# Designing a minibinder for a BFN domain-containing protein

The starting design is a 72-residue minibinder with one helix and four strands. Its target is a BFN domain-containing protein from Micrococcaceae, possibly a single domain of that protein.

Starting design: PSRREEIVRRLQDFLQDEIRRMRERGRKILTLDIESVSGKPWTIELFLDPNGNVHVFFHLPDGSVFVFVVPN

Target: MIPVSITGVRVELPSTQPVVLVGEIEGNRQIPIWIGAPEASAIAMAQQGIETERPLTHDLFINTLAATGVSIDRVEINRVEGAVFYSSLVLSNGSRIDARTSDALALSLRAGAPVFCDESVMEETGIVPERVDDDVIEDEEKLKEFREFLDTIDPEDFAS

The predicted pose of the binder on its target:
Amino acid sequence: MIPVSITGVRVELPSTQPVVLVGEIEGNRQIPIWIGAPEASAIAMAQQGIETERPLTHDLFINTLAATGVSIDRVEINRVEGAVFYSSLVLSNGSRIDARTSDALALSLRAGAPVFCDESVMEETGIVPERVDDDVIEDEEKLKEFREFLDTIDPEDFAS
Amino acid sequence: PSRREEIVRRLQDFLQDEIRRMRERGRKILTLDIESVSGKPWTIELFLDPNGNVHVFFHLPDGSVFVFVVPN
């Protein structure tokens, strides 16, 4: 099992499906996991330290476990089939609970529980993100025109 | 066409070769840093989803983000 953490979440609704990035703690590989809007929102809120007046579903889940004397020891991302990731919540009482990876990640942040990824999942789906500058654009005239175009853009151009 | 539509078209035209290469090579994530003529930093993030669609996150110098999808 490889230790991993949430390195980012991209939530821009309604125009795109959210994606969460899960990265090696001691490495450079990342896994993009395409998730639902409710889970992405729960992840984003936890990362930003945003708390609601009333508990939301993932908060309620943690409160319910705590009321029964059980905590989440860790999350394990066990396998992937196509684009579907399978995870387990490993509980303090020894139980292993099947979970969608999106829910497991939202819960891990709230519980302060470590996340681990199976080596096979990282081998199959892990990528080293490329960060490049404009040197990759071979058409120098196209690049020049685009750089000029960027200076014409105002943030208000995107306002509805 | 609106100004927004014009900007999307120009972005797609600029990115078309990179998007094609992402799809051909199965590259899931690409971040392109580009400086405008006036020296302002812009960042374009590209995410390839399982259906072959490319999600484009266009980060403006002021920190705001504009998003669109280039369908497969």

The binder's first strand pairs with the target strand around V132. Its helix and sheet meet the target's C-terminal helices, including F146, L150 and F158, while the sheet also lies against target R10, E12, T16 and W34.

All structures and outcomes here come from computer prediction, not laboratory measurement. Each candidate makes substitutions in the working design, the best binder so far, and is compared with it.

## Candidate 1

Problem: What happens with I29->K in the first strand and L60->M in the third?

Solution: The pair is computed to be strongly unfavorable. K29 hydrogen-bonds to target Q30 but leaves target P32, and binder D33 loses its backbone bond to target V132. M60 keeps leucine's partners. A charge in a nonpolar patch may disturb the strand pairing.

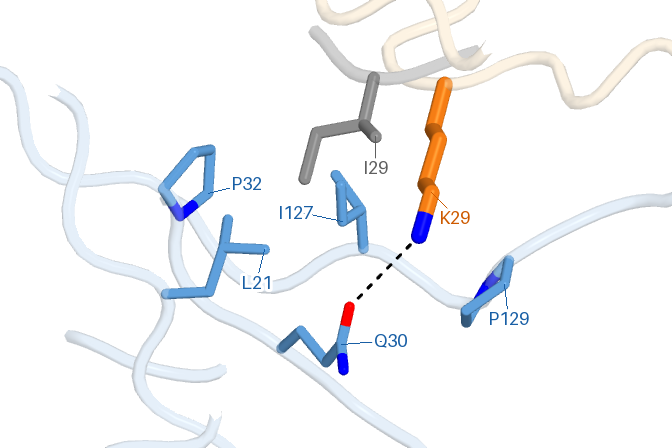
I29->K near target Q30, P32, I127 and P129, with the old side chain gray, the new one orange and target residues blue. Dashes in these pictures mark polar contacts in a single prediction; the description keeps to bonds found in a majority of the models.

## Candidate 2

Problem: How does the design fare with I7->L in the helix and D49->K in the second strand?

Solution: It comes out far behind in the prediction. L7, branched differently from isoleucine, loses target I153. K49 gains a hydrogen bond to target Q17, but neighboring P50 leaves target W34. Either loss of nonpolar contact could matter.

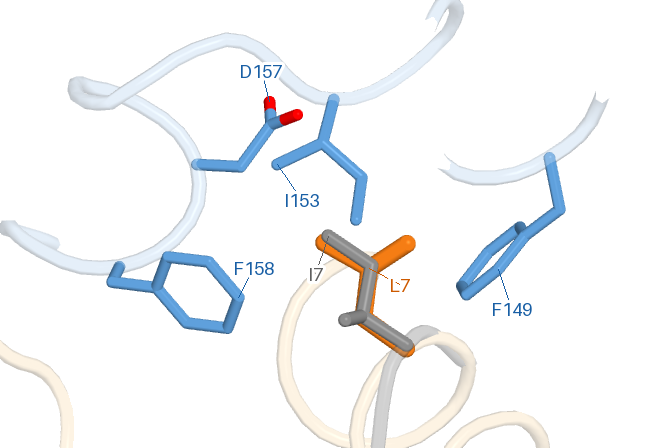
I7->L beside target F149, I153, D157 and F158.

## Candidate 3

Problem: What follows from E35->S in the first strand and V67->I in the fourth?

Solution: The result is computed to be unfavorable. S35 preserves the backbone hydrogen bond to target R147. The larger I67 keeps target E12 but loses T16. The contacts do not establish which substitution is responsible.

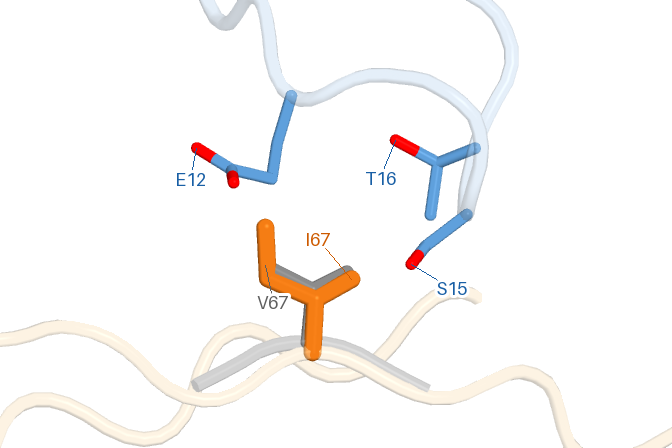
V67->I beside target E12, S15 and T16.

## Candidate 4

Problem: What is the effect of R4->F in the helix with H55->T in the third strand?

Solution: The prediction puts this candidate far behind. F4 rests against target F158 but cannot supply arginine's hydrogen bond to that residue's backbone. The short T55 only grazes target T16 and no longer reaches W34, which binder F47 also loses. Both sites may be less well anchored.

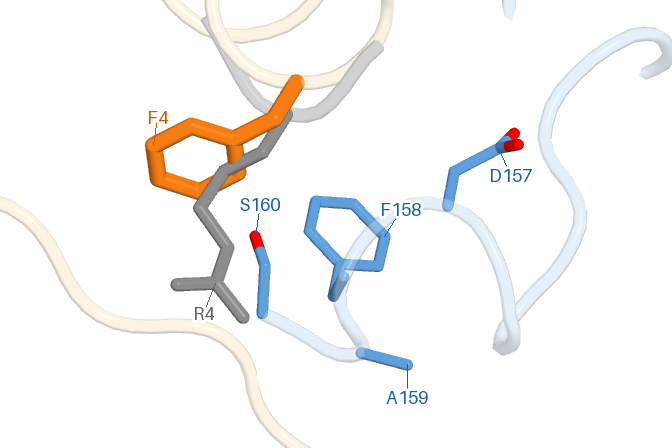
R4->F near target D157, F158 and A159.

## Candidate 5

Problem: How do S36->Y in the first strand and W42->F in the second perform?

Solution: They are computed to be highly unfavorable. Y36 gives up serine's hydrogen bond to target D151 and its contact with target L150. The smaller ring of F42 keeps L150 but loses target I153. Both changes plausibly loosen the hold on the target's C-terminal region.

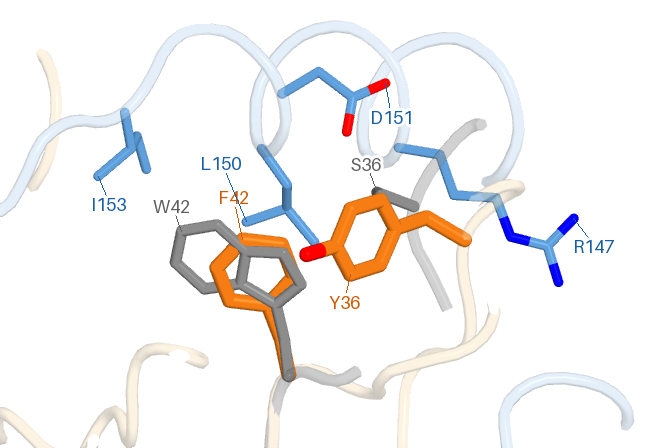
S36->Y and W42->F beside target L150, D151 and I153.

## Candidate 6

Problem: What about T31->I in the first strand and F66->A in the fourth?

Solution: The candidate comes out about level in the prediction and is not kept. I31 retains the backbone bonds to target E130 and V132, which need no particular side chain. A66 still touches target F158, suggesting that the ring is dispensable.

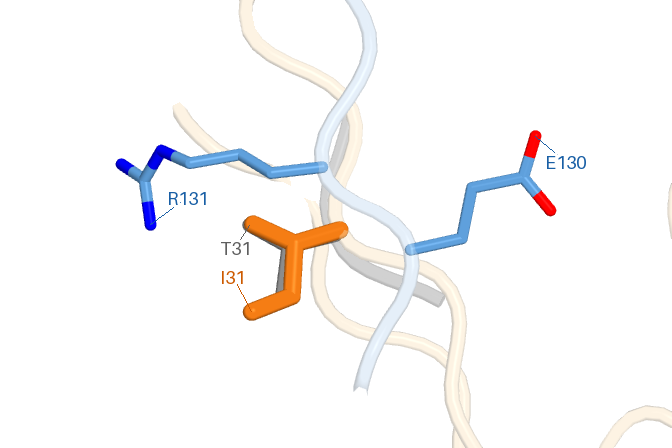
T31->I beside target E130 and R131.

## Candidate 7

Problem: How does I44->T in the second strand combine with P50->L in a loop?

Solution: The combination is computed to be very unfavorable. The smaller, polar T44 loses target F146, while L50 keeps target A83 but leaves W34. Besides these losses against aromatic rings, removing proline may relax the loop's shape.

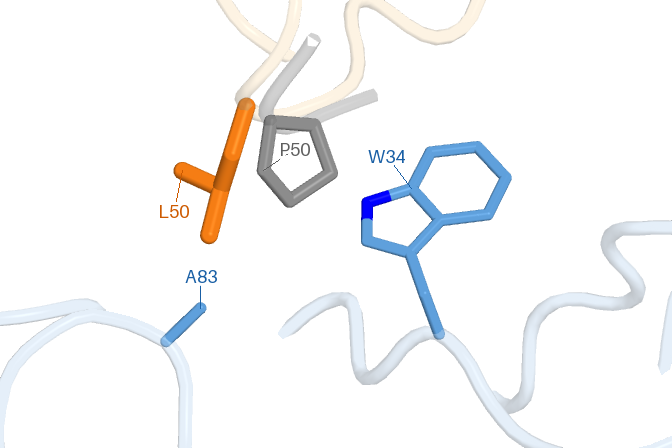
P50->L near target W34 and A83.

## Candidate 8

Problem: What do E45->D and F47->W do in the second strand?

Solution: They leave the design far behind in the prediction. D45 maintains the salt bridge to target R10. W47 keeps target W34 and reaches P32, but abandons target R10, V19 and L21. The indole may be too large for the site that phenylalanine fills.

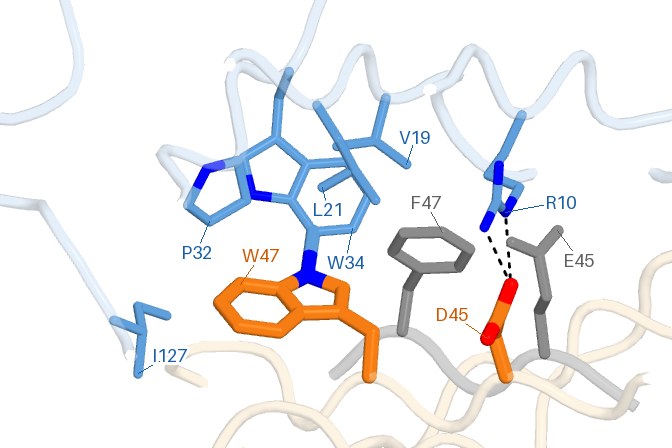
F47->W and E45->D among target R10, V19, L21, P32 and W34.

## Candidate 9

Problem: What comes of two loop substitutions, V37->A and D62->V?

Solution: Their effect is computed to be roughly neutral, so the working design stands. A37 preserves the backbone bonds to target R147 and D151, and V62 touches target P155 as aspartate does. Neither original side chain appears essential.

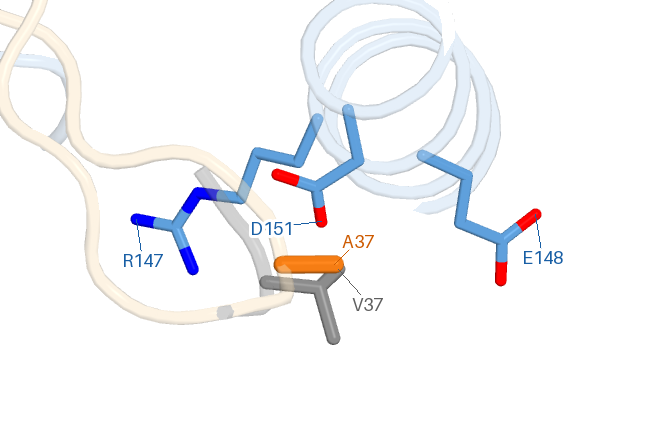
V37->A beside target R147, E148 and D151.

## Candidate 10

Problem: Where do R10->L in the binder's helix and L48->R in its second strand lead?

Solution: The candidate falls behind in the prediction. L10 still lies against target F149, and position 48 only brushes target W34 with either residue. These contacts do not explain the decline.

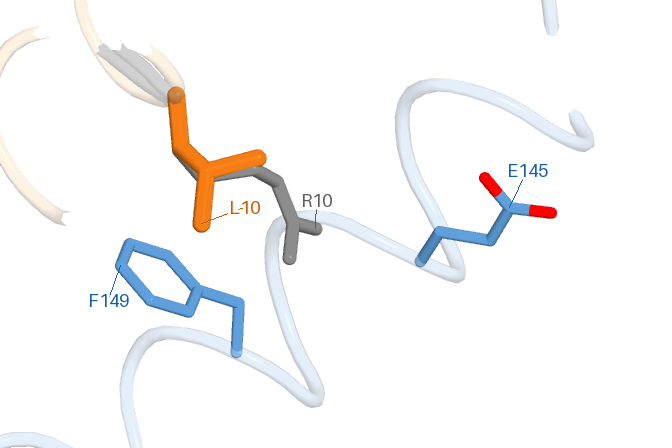
R10->L near target E145 and F149.

## Candidate 11

Problem: What results from L11->F in the helix and V37->Y in a loop?

Solution: The prediction is essentially unchanged, and neither is adopted. F11 extends from target F146 to L150 and I153, just as binder F58 loses those last two, so one ring seems to replace another. Y37 keeps valine's backbone bonds despite its bulk.

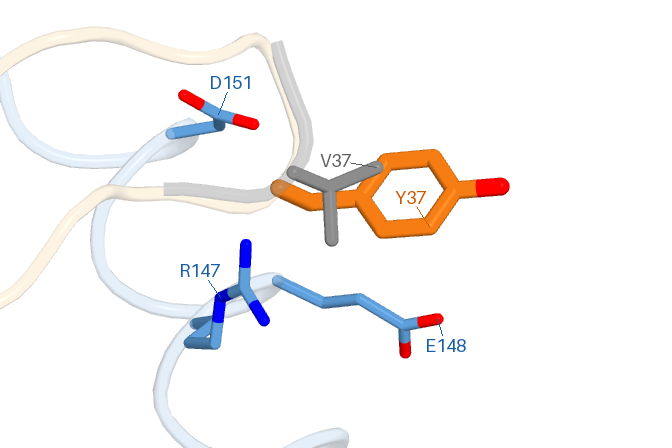
V37->Y beside target R147, E148 and D151.

## Candidate 12

Problem: How does V37->A fare alongside F58->Y in the third strand?

Solution: The pair is computed to be favorable and enters the working design. A37 keeps its contacts. Y58 shifts from target L150, I153 and F158 to F146, which binder I44 releases. Binder L11 gains target F149 and F158, and binder I34 gains target L143. The nonpolar surfaces may fit better this way. Candidate 9 hints that tyrosine matters more than alanine, but neither is tested alone.

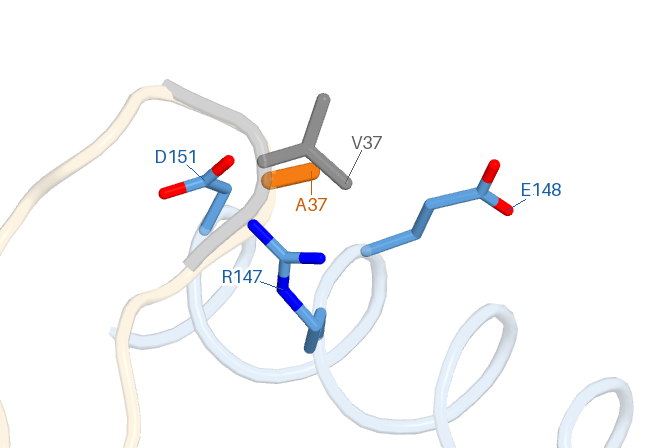
V37->A near target R147, E148 and D151.

## Candidate 13

Problem: What happens with E45->Q in the second strand and L60->P in the third?

Solution: This candidate comes out far behind in the prediction. Uncharged Q45 forfeits the salt bridge to target R10, and P60 loses leucine's hold on target P155 and F158. Proline also lacks a backbone NH and may distort the strand.

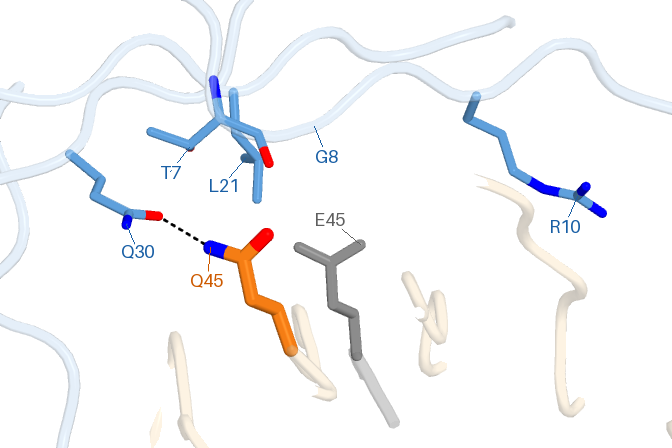
E45->Q near target T7, G8, R10, L21 and Q30.

## Candidate 14

Problem: How do T43->W in the second strand and F57->R in the third compare?

Solution: Together they are computed to be unfavorable. W43 loses threonine's marginal contact with target R131. R57 forms a salt bridge with target E12 but sits close to the positive target R10, so repulsion may offset the attraction.

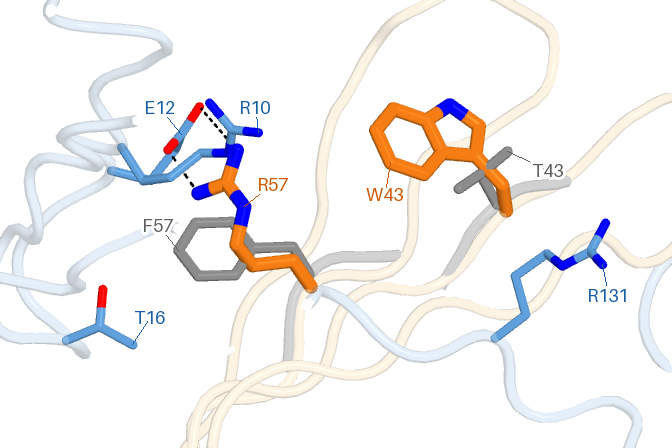
F57->R and T43->W with target R10, E12, T16 and R131.

## Candidate 15

Problem: What is the outcome of S36->W with W42->F?

Solution: The design drops far behind in the prediction. W36 loses the hydrogen bond to target D151, and F42 again loses target I153. Because candidate 5 shares W42->F, the cost of bulk at position 36 cannot be separated from that of shrinking position 42.

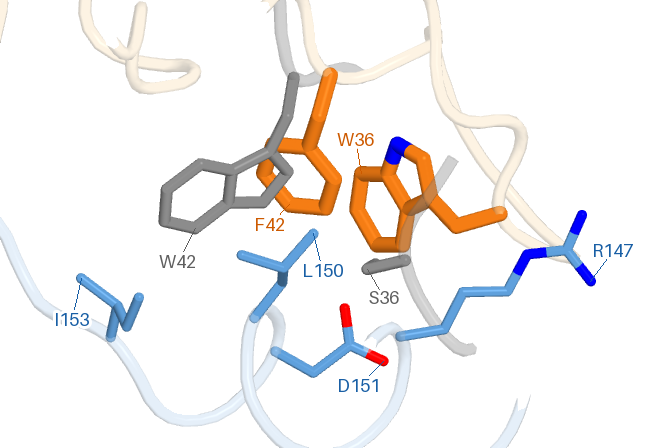
S36->W and W42->F beside target L150, D151 and I153.

## Candidate 16

Problem: What do H55->R and F57->W bring to the third strand?

Solution: They are computed to be strongly unfavorable. R55 adds contact with target T16 and a hydrogen bond to the backbone of target Q17, while W57 adds target V11. These gains do not explain the result, though the larger side chains may be hard to accommodate together.

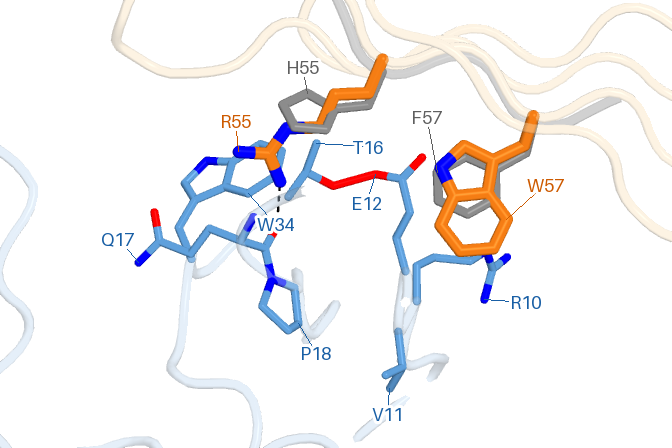
H55->R and F57->W among target R10, V11, E12, T16, Q17 and W34.

## Candidate 17

Problem: How does the first strand respond to D33->K and S36->Y?

Solution: The prediction places the candidate far behind. K33 replaces a salt bridge to target R131 with a like-charge encounter and loses the backbone bond to target D134. Y36 touches target L150 and D151 but lacks serine's hydrogen bond. Either disruption could account for the decline.

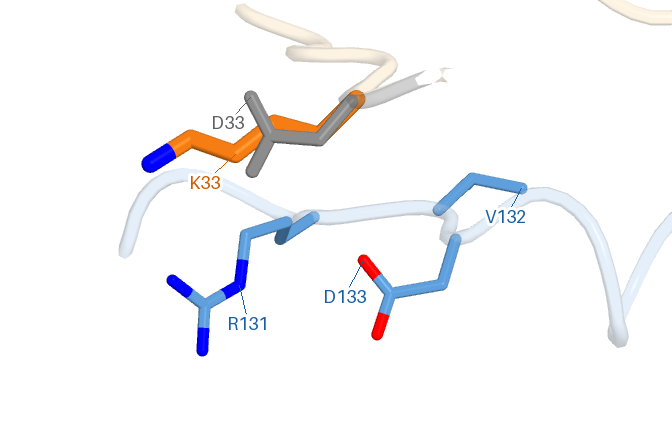
D33->K beside target R131, V132 and D133.

## Candidate 18

Problem: What follows from F57->Y in the third strand and V67->A in the fourth?

Solution: The candidate comes out ahead in the prediction and becomes the working design. Y57 keeps its ring against target R10 and E12 and adds a hydrogen bond to target T16. A67 releases T16, and its backbone bonds to target S15. Alanine may make room for the tyrosine hydroxyl, so the benefit could be shared.

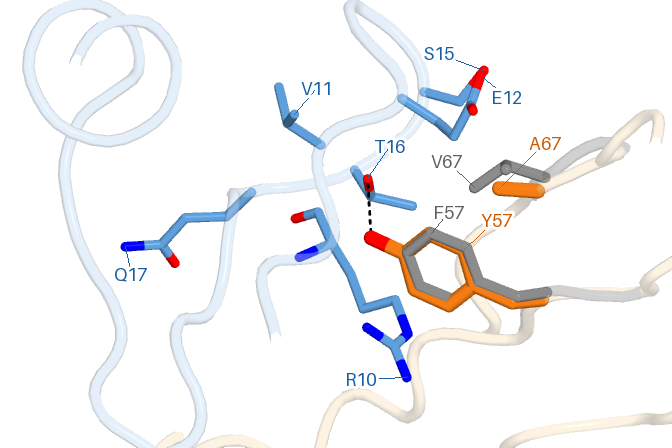
F57->Y and V67->A near target R10, E12, S15 and T16.

## Candidate 19

Problem: What is the effect of L48->M in the second strand with A67->L in the fourth?

Solution: The pair is computed to be unfavorable and is dropped. M48, like leucine, only skims target W34. L67 regains target T16 but loses the backbone bond to S15. Together with candidate 3, this suggests that larger residues suit position 67 poorly, although neither candidate isolates it.

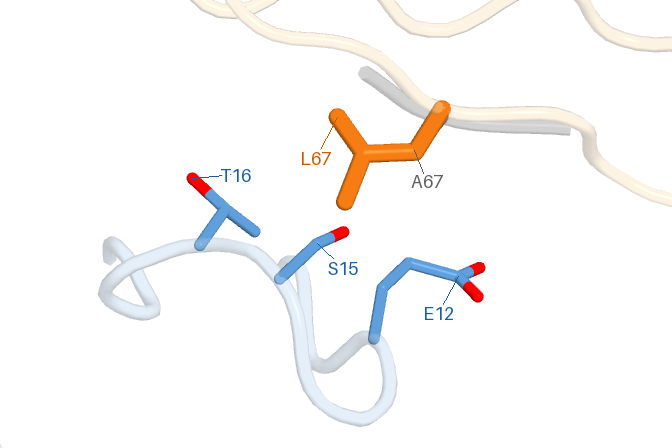
A67->L beside target E12, S15 and T16.

## What the target wants from a binder

The best design is candidate 18, carrying V37->A, F57->Y, F58->Y and V67->A. It comes out far ahead of the start in the prediction, with a confidently modelled interface.

Final design: PSRREEIVRRLQDFLQDEIRRMRERGRKILTLDIESASGKPWTIELFLDPNGNVHVYYHLPDGSVFAFVVPN

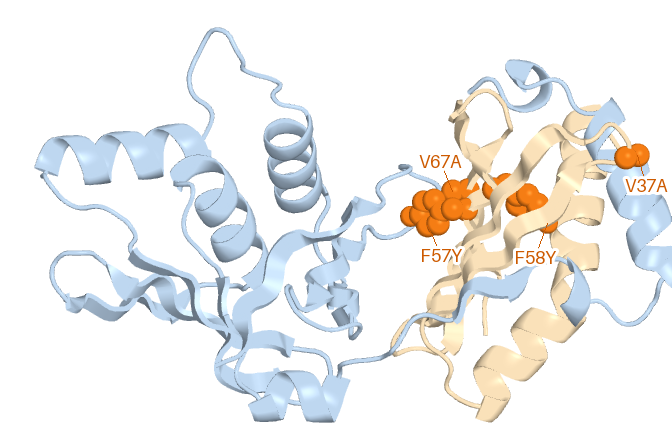
The final complex, with the target pale blue, the binder pale orange and side chains that differ from the start as orange spheres.

Since substitutions come in pairs, preferences at single positions are inferences. The predictions favor an intact first strand paired with the target around V132, with nonpolar I29 against target P32. They also favor acidic D33 and E45 facing target R131 and R10, and a small hydrogen-bonding S36 beside target D151.

The target's nonpolar C-terminal surface is best met by binder I7, L11, F14, I34, W42, Y58 and L60, with R4 bonding to the backbone of target F158. Binder F47, P50 and H55 cover target W34. Near target S15 and T16, the favored combination is tyrosine at binder position 57 and alanine at 67. Binder positions 31, 37, 62 and 66 appear tolerant.

The predictions argue against positive charges facing the target's arginines, proline in the third strand, a smaller ring at binder position 42, and extra bulk at 36, 47 or 67. Added contacts alone do not guarantee a better prediction.